# Antibody edits at a mixed charged and nonpolar site on a sulfur carrier protein

A surface that mixes carboxylates and lysines with exposed nonpolar side chains poses a chemical problem: a binder must cover the greasy parts without stripping water from charges it cannot pair. The site studied here, on the molybdopterin synthase sulfur carrier subunit from Bacillus, was of this kind and lay mostly in loops. The binder was an antibody Fv. All structures and binding outcomes were computed rather than measured.

Target sequence: MITILLFANLREEVGSEKLAIIEKREMYVHQLKKWLKNNYQLQTLDKVMVAINEEFVTDEDIVKAGDIVAFIPPVSGG

Starting Fv: VH: DVQLQESGPSLVKPSQTLSLTCSVTGDSITSNHQSWIRKFPGNRLEYMGYVSRRGDLIYNPSLKSRISITRDTSKNQYYLDLNSVTTEDTATYYCANGPVGYWGQGTLVTVSA VL: DIVLTQSPATLSVTPGNSVSLSCRASQSLDKYLHWYQQKSHESPRLLIKYISTRASGIPSRFSGSGSGTDFTLSINSVETEDFGMYFCQQSESLYITFGGGTKLEIK

The predicted pose of the binder on its target:
């Protein structure tokens, strides 16, 4: 099970701050983003920071069962 | 600057295990994915597999029963073992960082009786 | 597996002229298509990552473009040091693959 934490506008777009995904296979972070866009009608995840188990990661980092993945949109007005 | 250097035997007999070492300088092997790639005669490249920053292993399915990638973070080295080699495994073997990044100079391994 | 098909296999060009090298994928790559150069007796060098981003130290005469399944490496005003092999690579899948290569040679 992969746990997804959604913040700010992503939480509002999905209507939840937390999702659970039952997945047995490893995937890239960018594949998870694509899955989320397709399944939850999210508009863009291109600019968000991603953390796995509280460590920032990139699109080519690997997500697996048991991970907690946070999607953190950029701060506006910066 | 990151530098990668392959080392190991240049000749291996069929049915033996091919074992190579990649020594990395200029960065920690835990800062990126660490890969093994080979180039066959005729310029065909094959991505053999990698170990992720967090230690996850991804192997090419065509090699999954024969390949093992391990690392020693205290030596800043990672290793390739390819079991049960045949002459079809003759290639230049490269280590590289990341899915996209810097490559070592390569080492030719010949599998011959 | 994602198959990458490069064409042409060999491209002959006079230095100073411009060329384009093609890479076609068996399925959409999003932005996860990269280009390497390999000169004789050298290891591959990263030229372009994520379709169009030049790697550090790569001259501006190299550029990448494309989307979906069709991608192009362009070399404006080819120089004598540019001759060699060019490979595309995808990282859309966990199972990374390369194209068969294009040999760029002097006409």
């Amino acid at each position: 099970m992969i746990t997804i934490l959604l913040f700010a506008n992503l939480r509002e777009e999905v209507g939840s701050e937390k999702l659970a995904i039952i997945e047995k296979r490893e995937m890239y972070v960018h594949q998870l983003k694509k899955w989320l866009k397709n399944n939850y009608q999210l508009q863009t995840l291109d600019k968000v920071m991603v953390a796995i188990n509280e460590e920032f990661v990139t699109d080519e980092d690997i997500v697996k069962a048991g991970d907690i993945v946070a999607f953190i949109p950029p701060v506006s007005g910066g | 600057d990151v530098q990668l250097q392959e080392s190991g035997p240049s000749l291996v007999k069929p049915s033996q295990t091919l074992s190579l070492t990649c020594s990395v300088t200029g960065d920690s092997i835990t800062s990126n994915h660490q890969s093994w790639i080979r180039k066959f005669p005729g310029n065909r490249l094959e991505y053999m597999g990698y170990v992720s920053r967090r230690g996850d292993l991804i192997y090419n399915p065509s090699l999954k029963s024969r390949i093992s990638i391990t690392r020693d973070t205290s030596k800043n080295q990672y290793y390739l073992d390819l079991n049960s080699v045949t002459t079809e495994d003759t290639a230049t073997y490269y280590c590289a960082n990341g899915p996209v990044g810097y490559w070592g100079q390569g080492t030719l391994v010949t599998v011959s009786a | 597996d994602i198959v990458l098909t490069q064409s042409p296999a060999t491209l002959s060009v006079t230095p100073g002229n411009s060329v384009s090298l093609s890479c076609r994928a068996s399925q959409s790559l999003d932005k996860y298509l990269h280009w390497y150069q390999q000169k004789s007796h050298e290891s591959p060098r990263l030229l372009i990552k994520y379709i169009s981003t030049r790697a550090s130290g790569i001259p501006s005469r190299f550029s990448g473009s494309g989307s979906g399944t069709d991608f192009t490496l362009s070399i404006n005003s080819v120089e004598t040091e540019d001759f060699g092999m060019y490979f595309c690579q995808q990282s859309e899948s966990l199972y990374i693959t390369f194209g068969g290569g294009t040999k760029l040679e002097i006409k």

Numbering is sequential along each chain. Binder residues carry HC (heavy chain) or LC (light chain), and residues without either belong to the target. Each variant was compared with the parent sequence, the best design up to that point.

## The light-chain loops and CDR-H2

LC Y50R with LC L94W was flagged for a possible loss of predicted affinity. In the parent sequence, LC Y50 hydrogen-bonded to E60, and LC L94 lay against E26, M27, Y28 and I62. The variant could not be docked reliably. Arginine might seem a natural partner for E60 and the indole may have been too bulky, but neither edit could be judged separately.

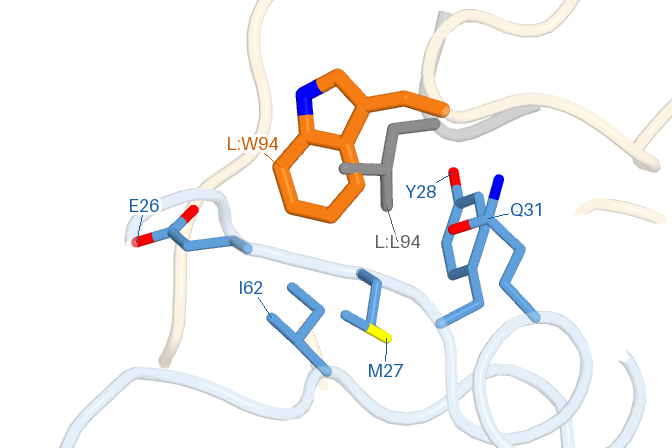
Close-up of LC L94W near target E26, M27, Y28, Q31 and I62, with the old side chain gray, the new one orange and target residues blue. Here and below, any dashes link polar atoms that lie close in one sampled model; the text counts only contacts that most of the models share.

Introducing HC S52D and HC R54G gave looser predicted binding. HC S52 had rested on I62, while HC R54 touched I52, hydrogen-bonded to the I62 backbone and paired with D67. No dependable complex emerged. Placing a carboxylate against isoleucine while deleting a positive charge plausibly suited this acidic neighborhood poorly.

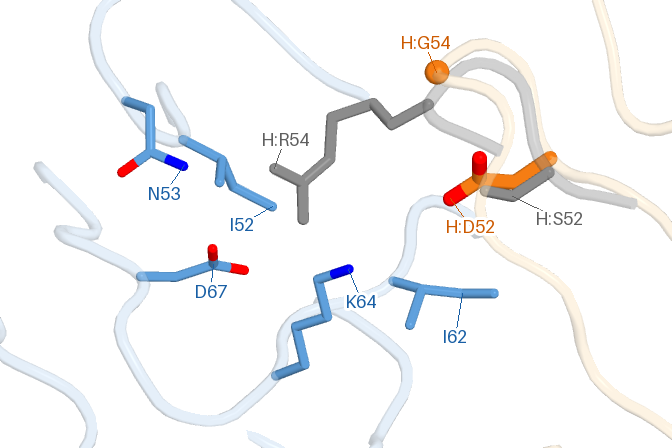
HC R54G and HC S52D with target I52, N53, I62, K64 and D67.

The LC I96L variant seemed, in the model, to bind about as strongly as the parent sequence. Both isomers only grazed Y28, so moving the branch point changed little.

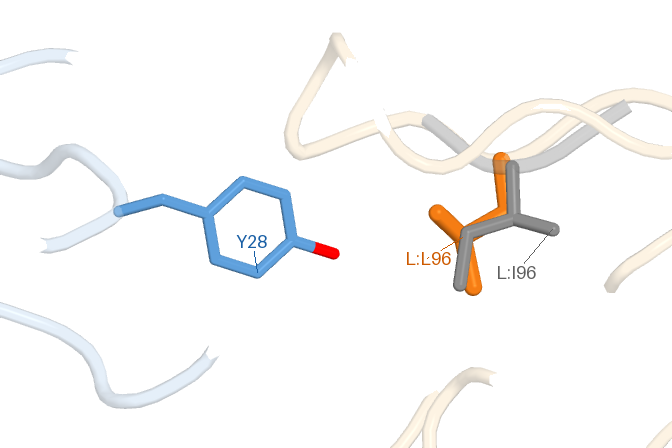
LC I96L beside target Y28.

For HC R53D with LC L94F, predicted affinity decreased. The edits reversed the charge that had paired with D61 and put an aromatic ring into the patch around Y28. The binding geometry became too uncertain to assign contacts. Repulsion from D61 and crowding were both possible causes.

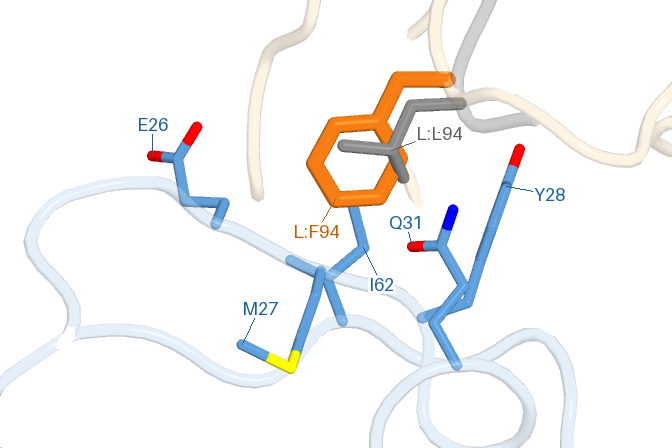
LC L94F with target E26, M27, Y28, Q31 and I62.

## CDR-L3 and CDR-H2 around H30, D61 and I62

With LC S91T installed, the Fv was predicted to be an equivalent binder. Threonine kept the serine's backbone hydrogen bond to H30 and added a hydrogen bond to E60, while LC L94 lost contact with I62. The gain and loss may have offset each other.

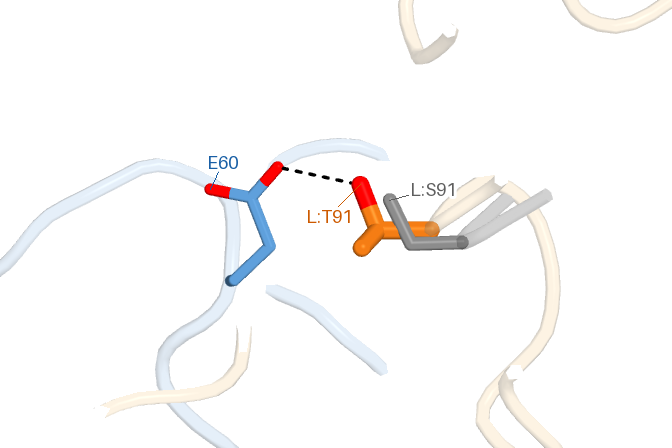
LC S91T beside target E60.

LC S91N was flagged for a possible gain in predicted affinity. Asparagine retained the backbone bond to H30 and also settled against Y28. Its longer, planar amide probably filled space beside the ring while remaining compatible with polar surroundings. This variant became the parent sequence.

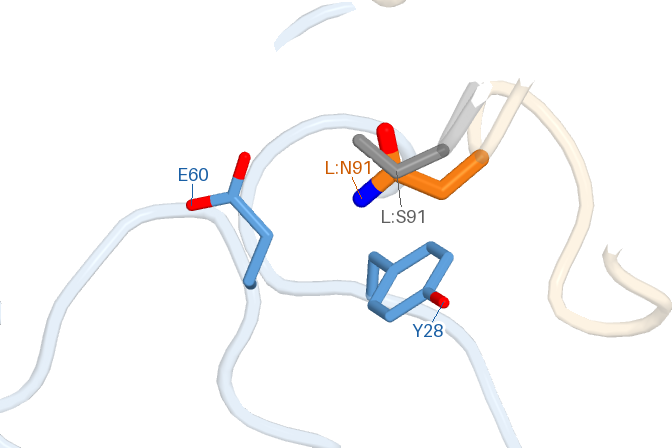
LC S91N with target Y28 and E60.

Introducing HC R53Y loosened modelled binding. Arginine had formed a salt bridge with D61, lain against it and hydrogen-bonded to the F56 backbone; tyrosine kept only the packing. LC Y32 gained contact with E60, but contacts from HC S52, HC P99 and LC E92 lapsed. This single edit suggested that bulk could not replace a charged hydrogen-bond donor here.

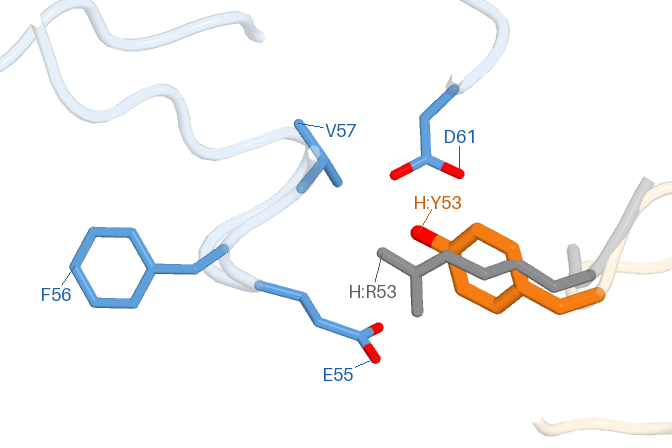
HC R53Y with target E55, F56, V57 and D61.

The LC E92D variant appeared to match the parent sequence in computed affinity. Glutamate had made a salt bridge with K34 and a backbone hydrogen bond to Q31, whereas the shorter aspartate merely brushed Y28, H30 and Q31. Contact with E60 shifted from HC P99 to LC Y32. The K34 pair apparently contributed little, as is common for exposed salt bridges.

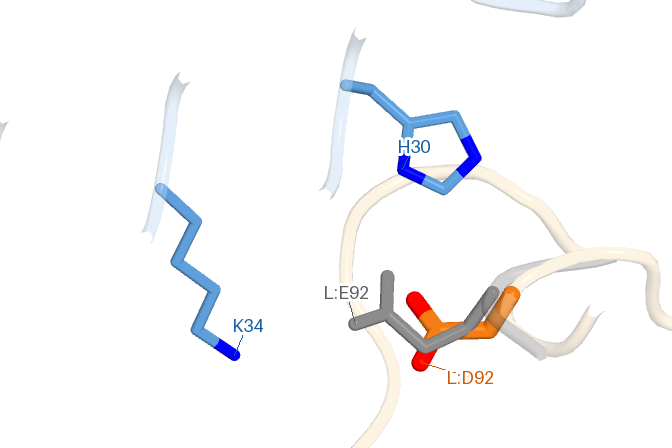
LC E92D with target H30 and K34.

For HC S52T, predicted affinity fell. Both residues rested on I62, and an unfavorable approach of HC R54 to K64 disappeared, so the contacts did not explain the result. The branched side chain may have fitted the loop less comfortably.

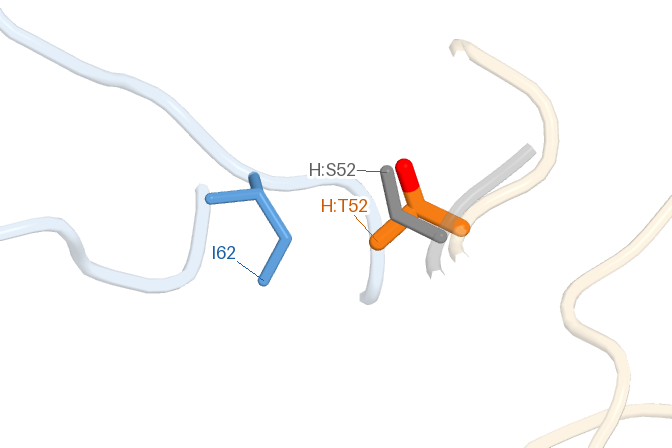
HC S52T beside target I62.

## The loops facing E60 and Y28

With HC V100P and LC I96L installed, the Fv was predicted to be a superior binder. HC V100 had no persistent target contact, and proline only skimmed E60; LC L96, like the isoleucine, grazed Y28. LC Y32 took over from HC P99 against E60, HC R54 no longer approached K64, and LC N91 left Y28. Since LC I96L alone had been neutral in an earlier background, the proline was the likelier contributor, perhaps by stiffening CDR-H3. Both edits were carried forward.

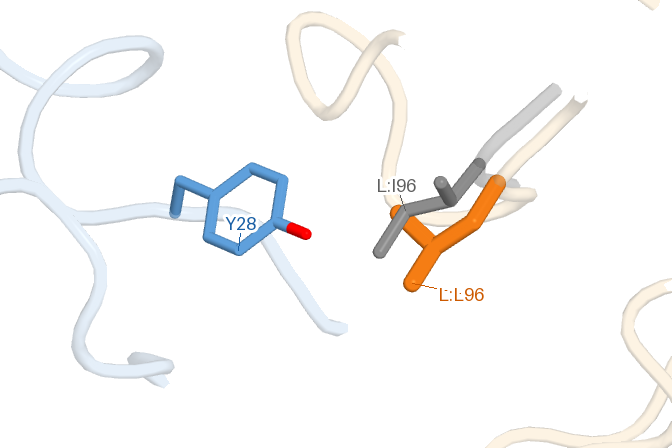
LC I96L beside target Y28.

HC I58N with LC Y50H was flagged for a possible drop in predicted affinity. Isoleucine had lain against E26, which asparagine scarcely reached. Histidine preserved the tyrosine's hydrogen bond to E60 but not its packing. LC N91 and LC L96 closed on Y28, while HC S52 left I62 and LC E92 lost its bond to Q31. Both smaller, polar replacements covered less target surface, and either could have been responsible.

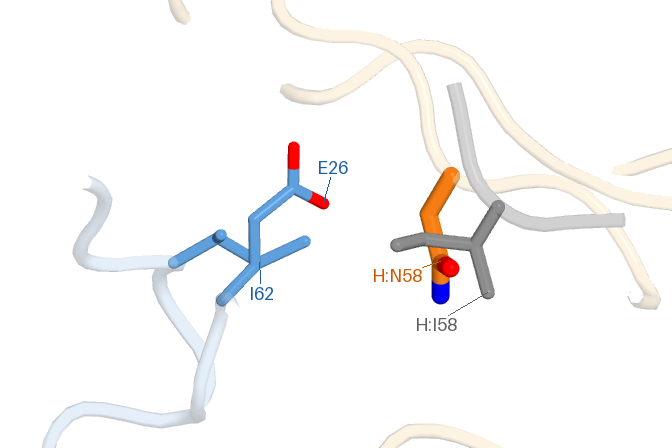
HC I58N with target E26 and I62.

## The heavy chain across D61, I62 and D67

Introducing HC R53Y and HC R54V gave much looser predicted binding. HC Y53 touched and hydrogen-bonded to D61 but could not reproduce the salt bridge. HC V54 made no lasting contact, forfeiting the arginine's interactions with I52, the I62 backbone and D67. HC R53Y had already been unfavorable alone, and removing both positive charges from this acidic stretch probably deepened the loss.

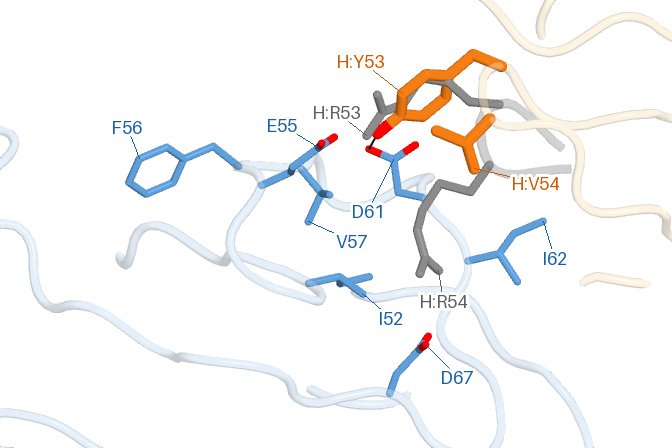
HC R53Y and HC R54V with target I52, E55, F56, V57, D61, I62 and D67.

The variant carrying HC I29V and HC Y50W seemed, by prediction, to bind more strongly than the parent sequence. Neither residue at HC 29 engaged the target. HC Y50 had packed against I62, whereas tryptophan spanned both I62 and Y28. HC R53 regained D61 packing and its bond to the F56 backbone, and HC D56 reached I62, although HC I58 left E26 and LC N91 lost its bond to H30. The broader indole offered the simplest explanation, but it was not tested alone. The pair entered the parent sequence.

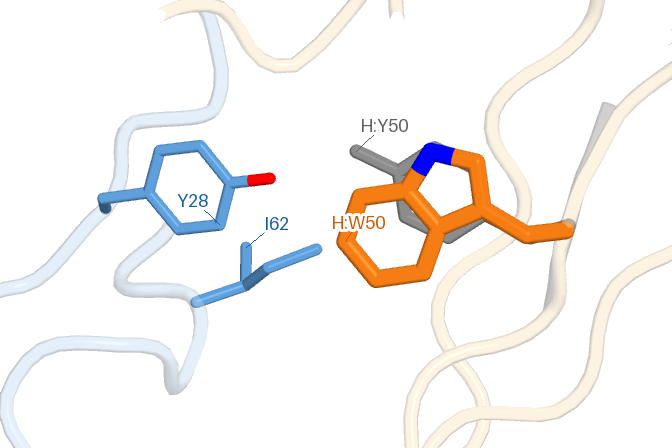
HC Y50W with target Y28 and I62.

## Around K64, D67 and E60

For HC D56M with LC L94G, predicted affinity decreased sharply. Methionine lay against E26, I62 and K64 but gave up the aspartate's salt bridge to K64. Glycine abandoned the leucine's packing and only brushed Y28 and Q31. New contacts, including a salt bridge from LC D30 to K34, evidently did not compensate, and HC R53 lost its F56 bond and D61 packing. The lost charge pair, the vacated space and a more flexible CDR-L3 could each have contributed.

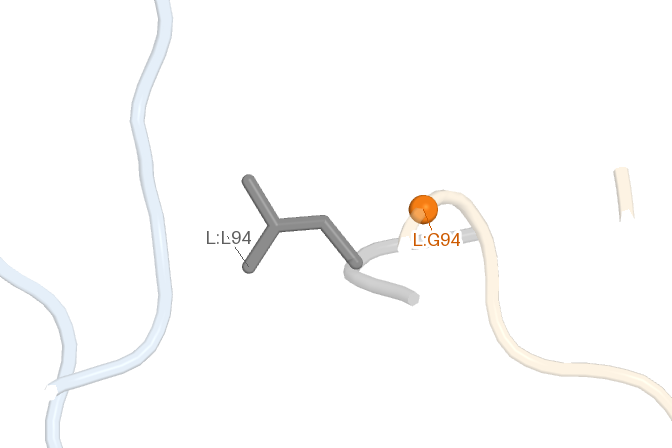
LC L94G, with the old binder superposed on the new pose and no target residue near enough to draw.

With HC R54Q and LC Y95G installed, the Fv was modelled as an equivalent binder. Glutamine surrendered the arginine's I52, I62 and D67 interactions, only skimming E55, V57 and I62. Neither residue at LC 95 engaged the target, while LC N91 recovered its Y28 and H30 contacts. The D67 salt bridge was therefore dispensable in this combination, a caution against blaming the earlier losses on HC 54 alone.

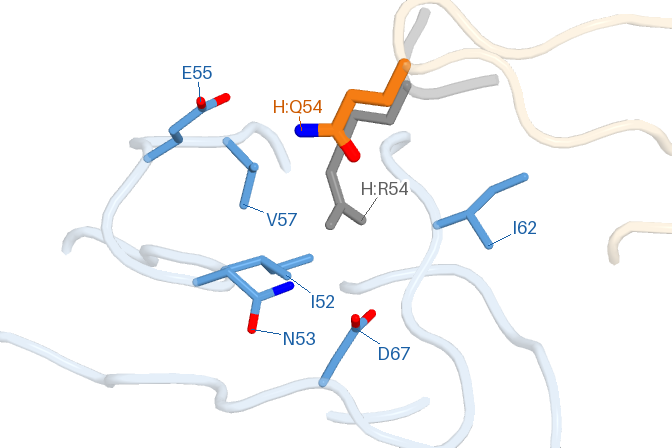
HC R54Q with target I52, N53, E55, V57, I62 and D67.

HC H33Y with HC P99E was flagged for a possible loss of predicted affinity. Histidine had bonded to the E60 backbone and touched D61; tyrosine kept that bond, packed against E60 and added hydrogen bonds to D61. Glutamate lost the proline's light contact with E60, and both CDR-H2 arginines shed contacts. Negative charge near E60, or displacement of the arginines, may have outweighed the extra bonds.

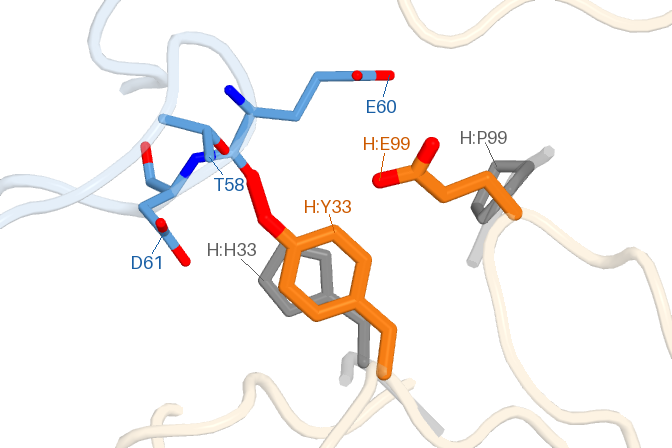
HC H33Y and HC P99E with target T58, E60 and D61.

## CDR-L3 against E26 and Y28

Introducing LC L94S left predicted binding steady. Serine gave up the leucine's packing on E26, M27 and I62 but stayed against Y28, hydrogen-bonded to the E26 backbone and bonded through its own backbone to Q31. HC I58 and LC N91 regained contacts, while HC R53 and LC E92 each lost a hydrogen bond. Polar interactions apparently could stand in for nonpolar packing here.

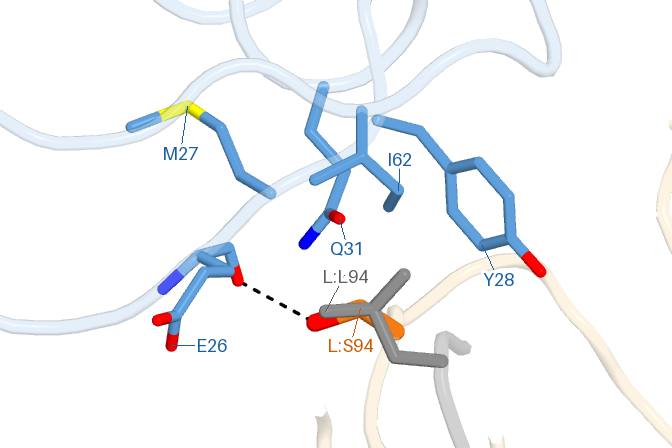
LC L94S with target E26, M27, Y28, Q31 and I62.

## The interface as a whole

The best design carried HC I29V, HC Y50W, HC V100P, LC S91N and LC I96L. It was predicted to bind far better than the starting Fv, with moderate confidence in its interface.

Final Fv: VH: DVQLQESGPSLVKPSQTLSLTCSVTGDSVTSNHQSWIRKFPGNRLEYMGWVSRRGDLIYNPSLKSRISITRDTSKNQYYLDLNSVTTEDTATYYCANGPPGYWGQGTLVTVSA VL: DIVLTQSPATLSVTPGNSVSLSCRASQSLDKYLHWYQQKSHESPRLLIKYISTRASGIPSRFSGSGSGTDFTLSINSVETEDFGMYFCQQNESLYLTFGGGTKLEIK

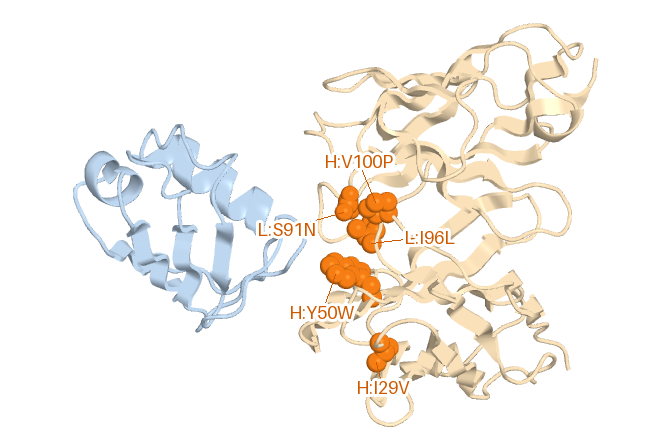
The final complex, with the target pale blue, the binder pale orange and side chains that differ from the start shown as orange spheres.

The predictions favored a broad aromatic at HC 50 covering Y28 and I62, with serine at HC 52 and isoleucine at HC 58 also against I62. Around this center they favored complementary charges, most clearly HC R53, which paired with E55 and D61 in the final model, and less certainly HC D56 opposite K64. E60 was met by hydrogen-bond donors at HC H33, LC Y50 and LC N91, with proline preferred nearby at HC 100. The salt bridges to K34 and D67 appeared more negotiable, and LC 94 accepted leucine or serine.

The predictions disfavored tyrosine at HC 53 and threonine at HC 52. On the weaker evidence of paired edits, they also argued against new carboxylates facing the E60 to I62 stretch, aromatics or glycine at LC 94, and removal of both CDR-H2 arginines.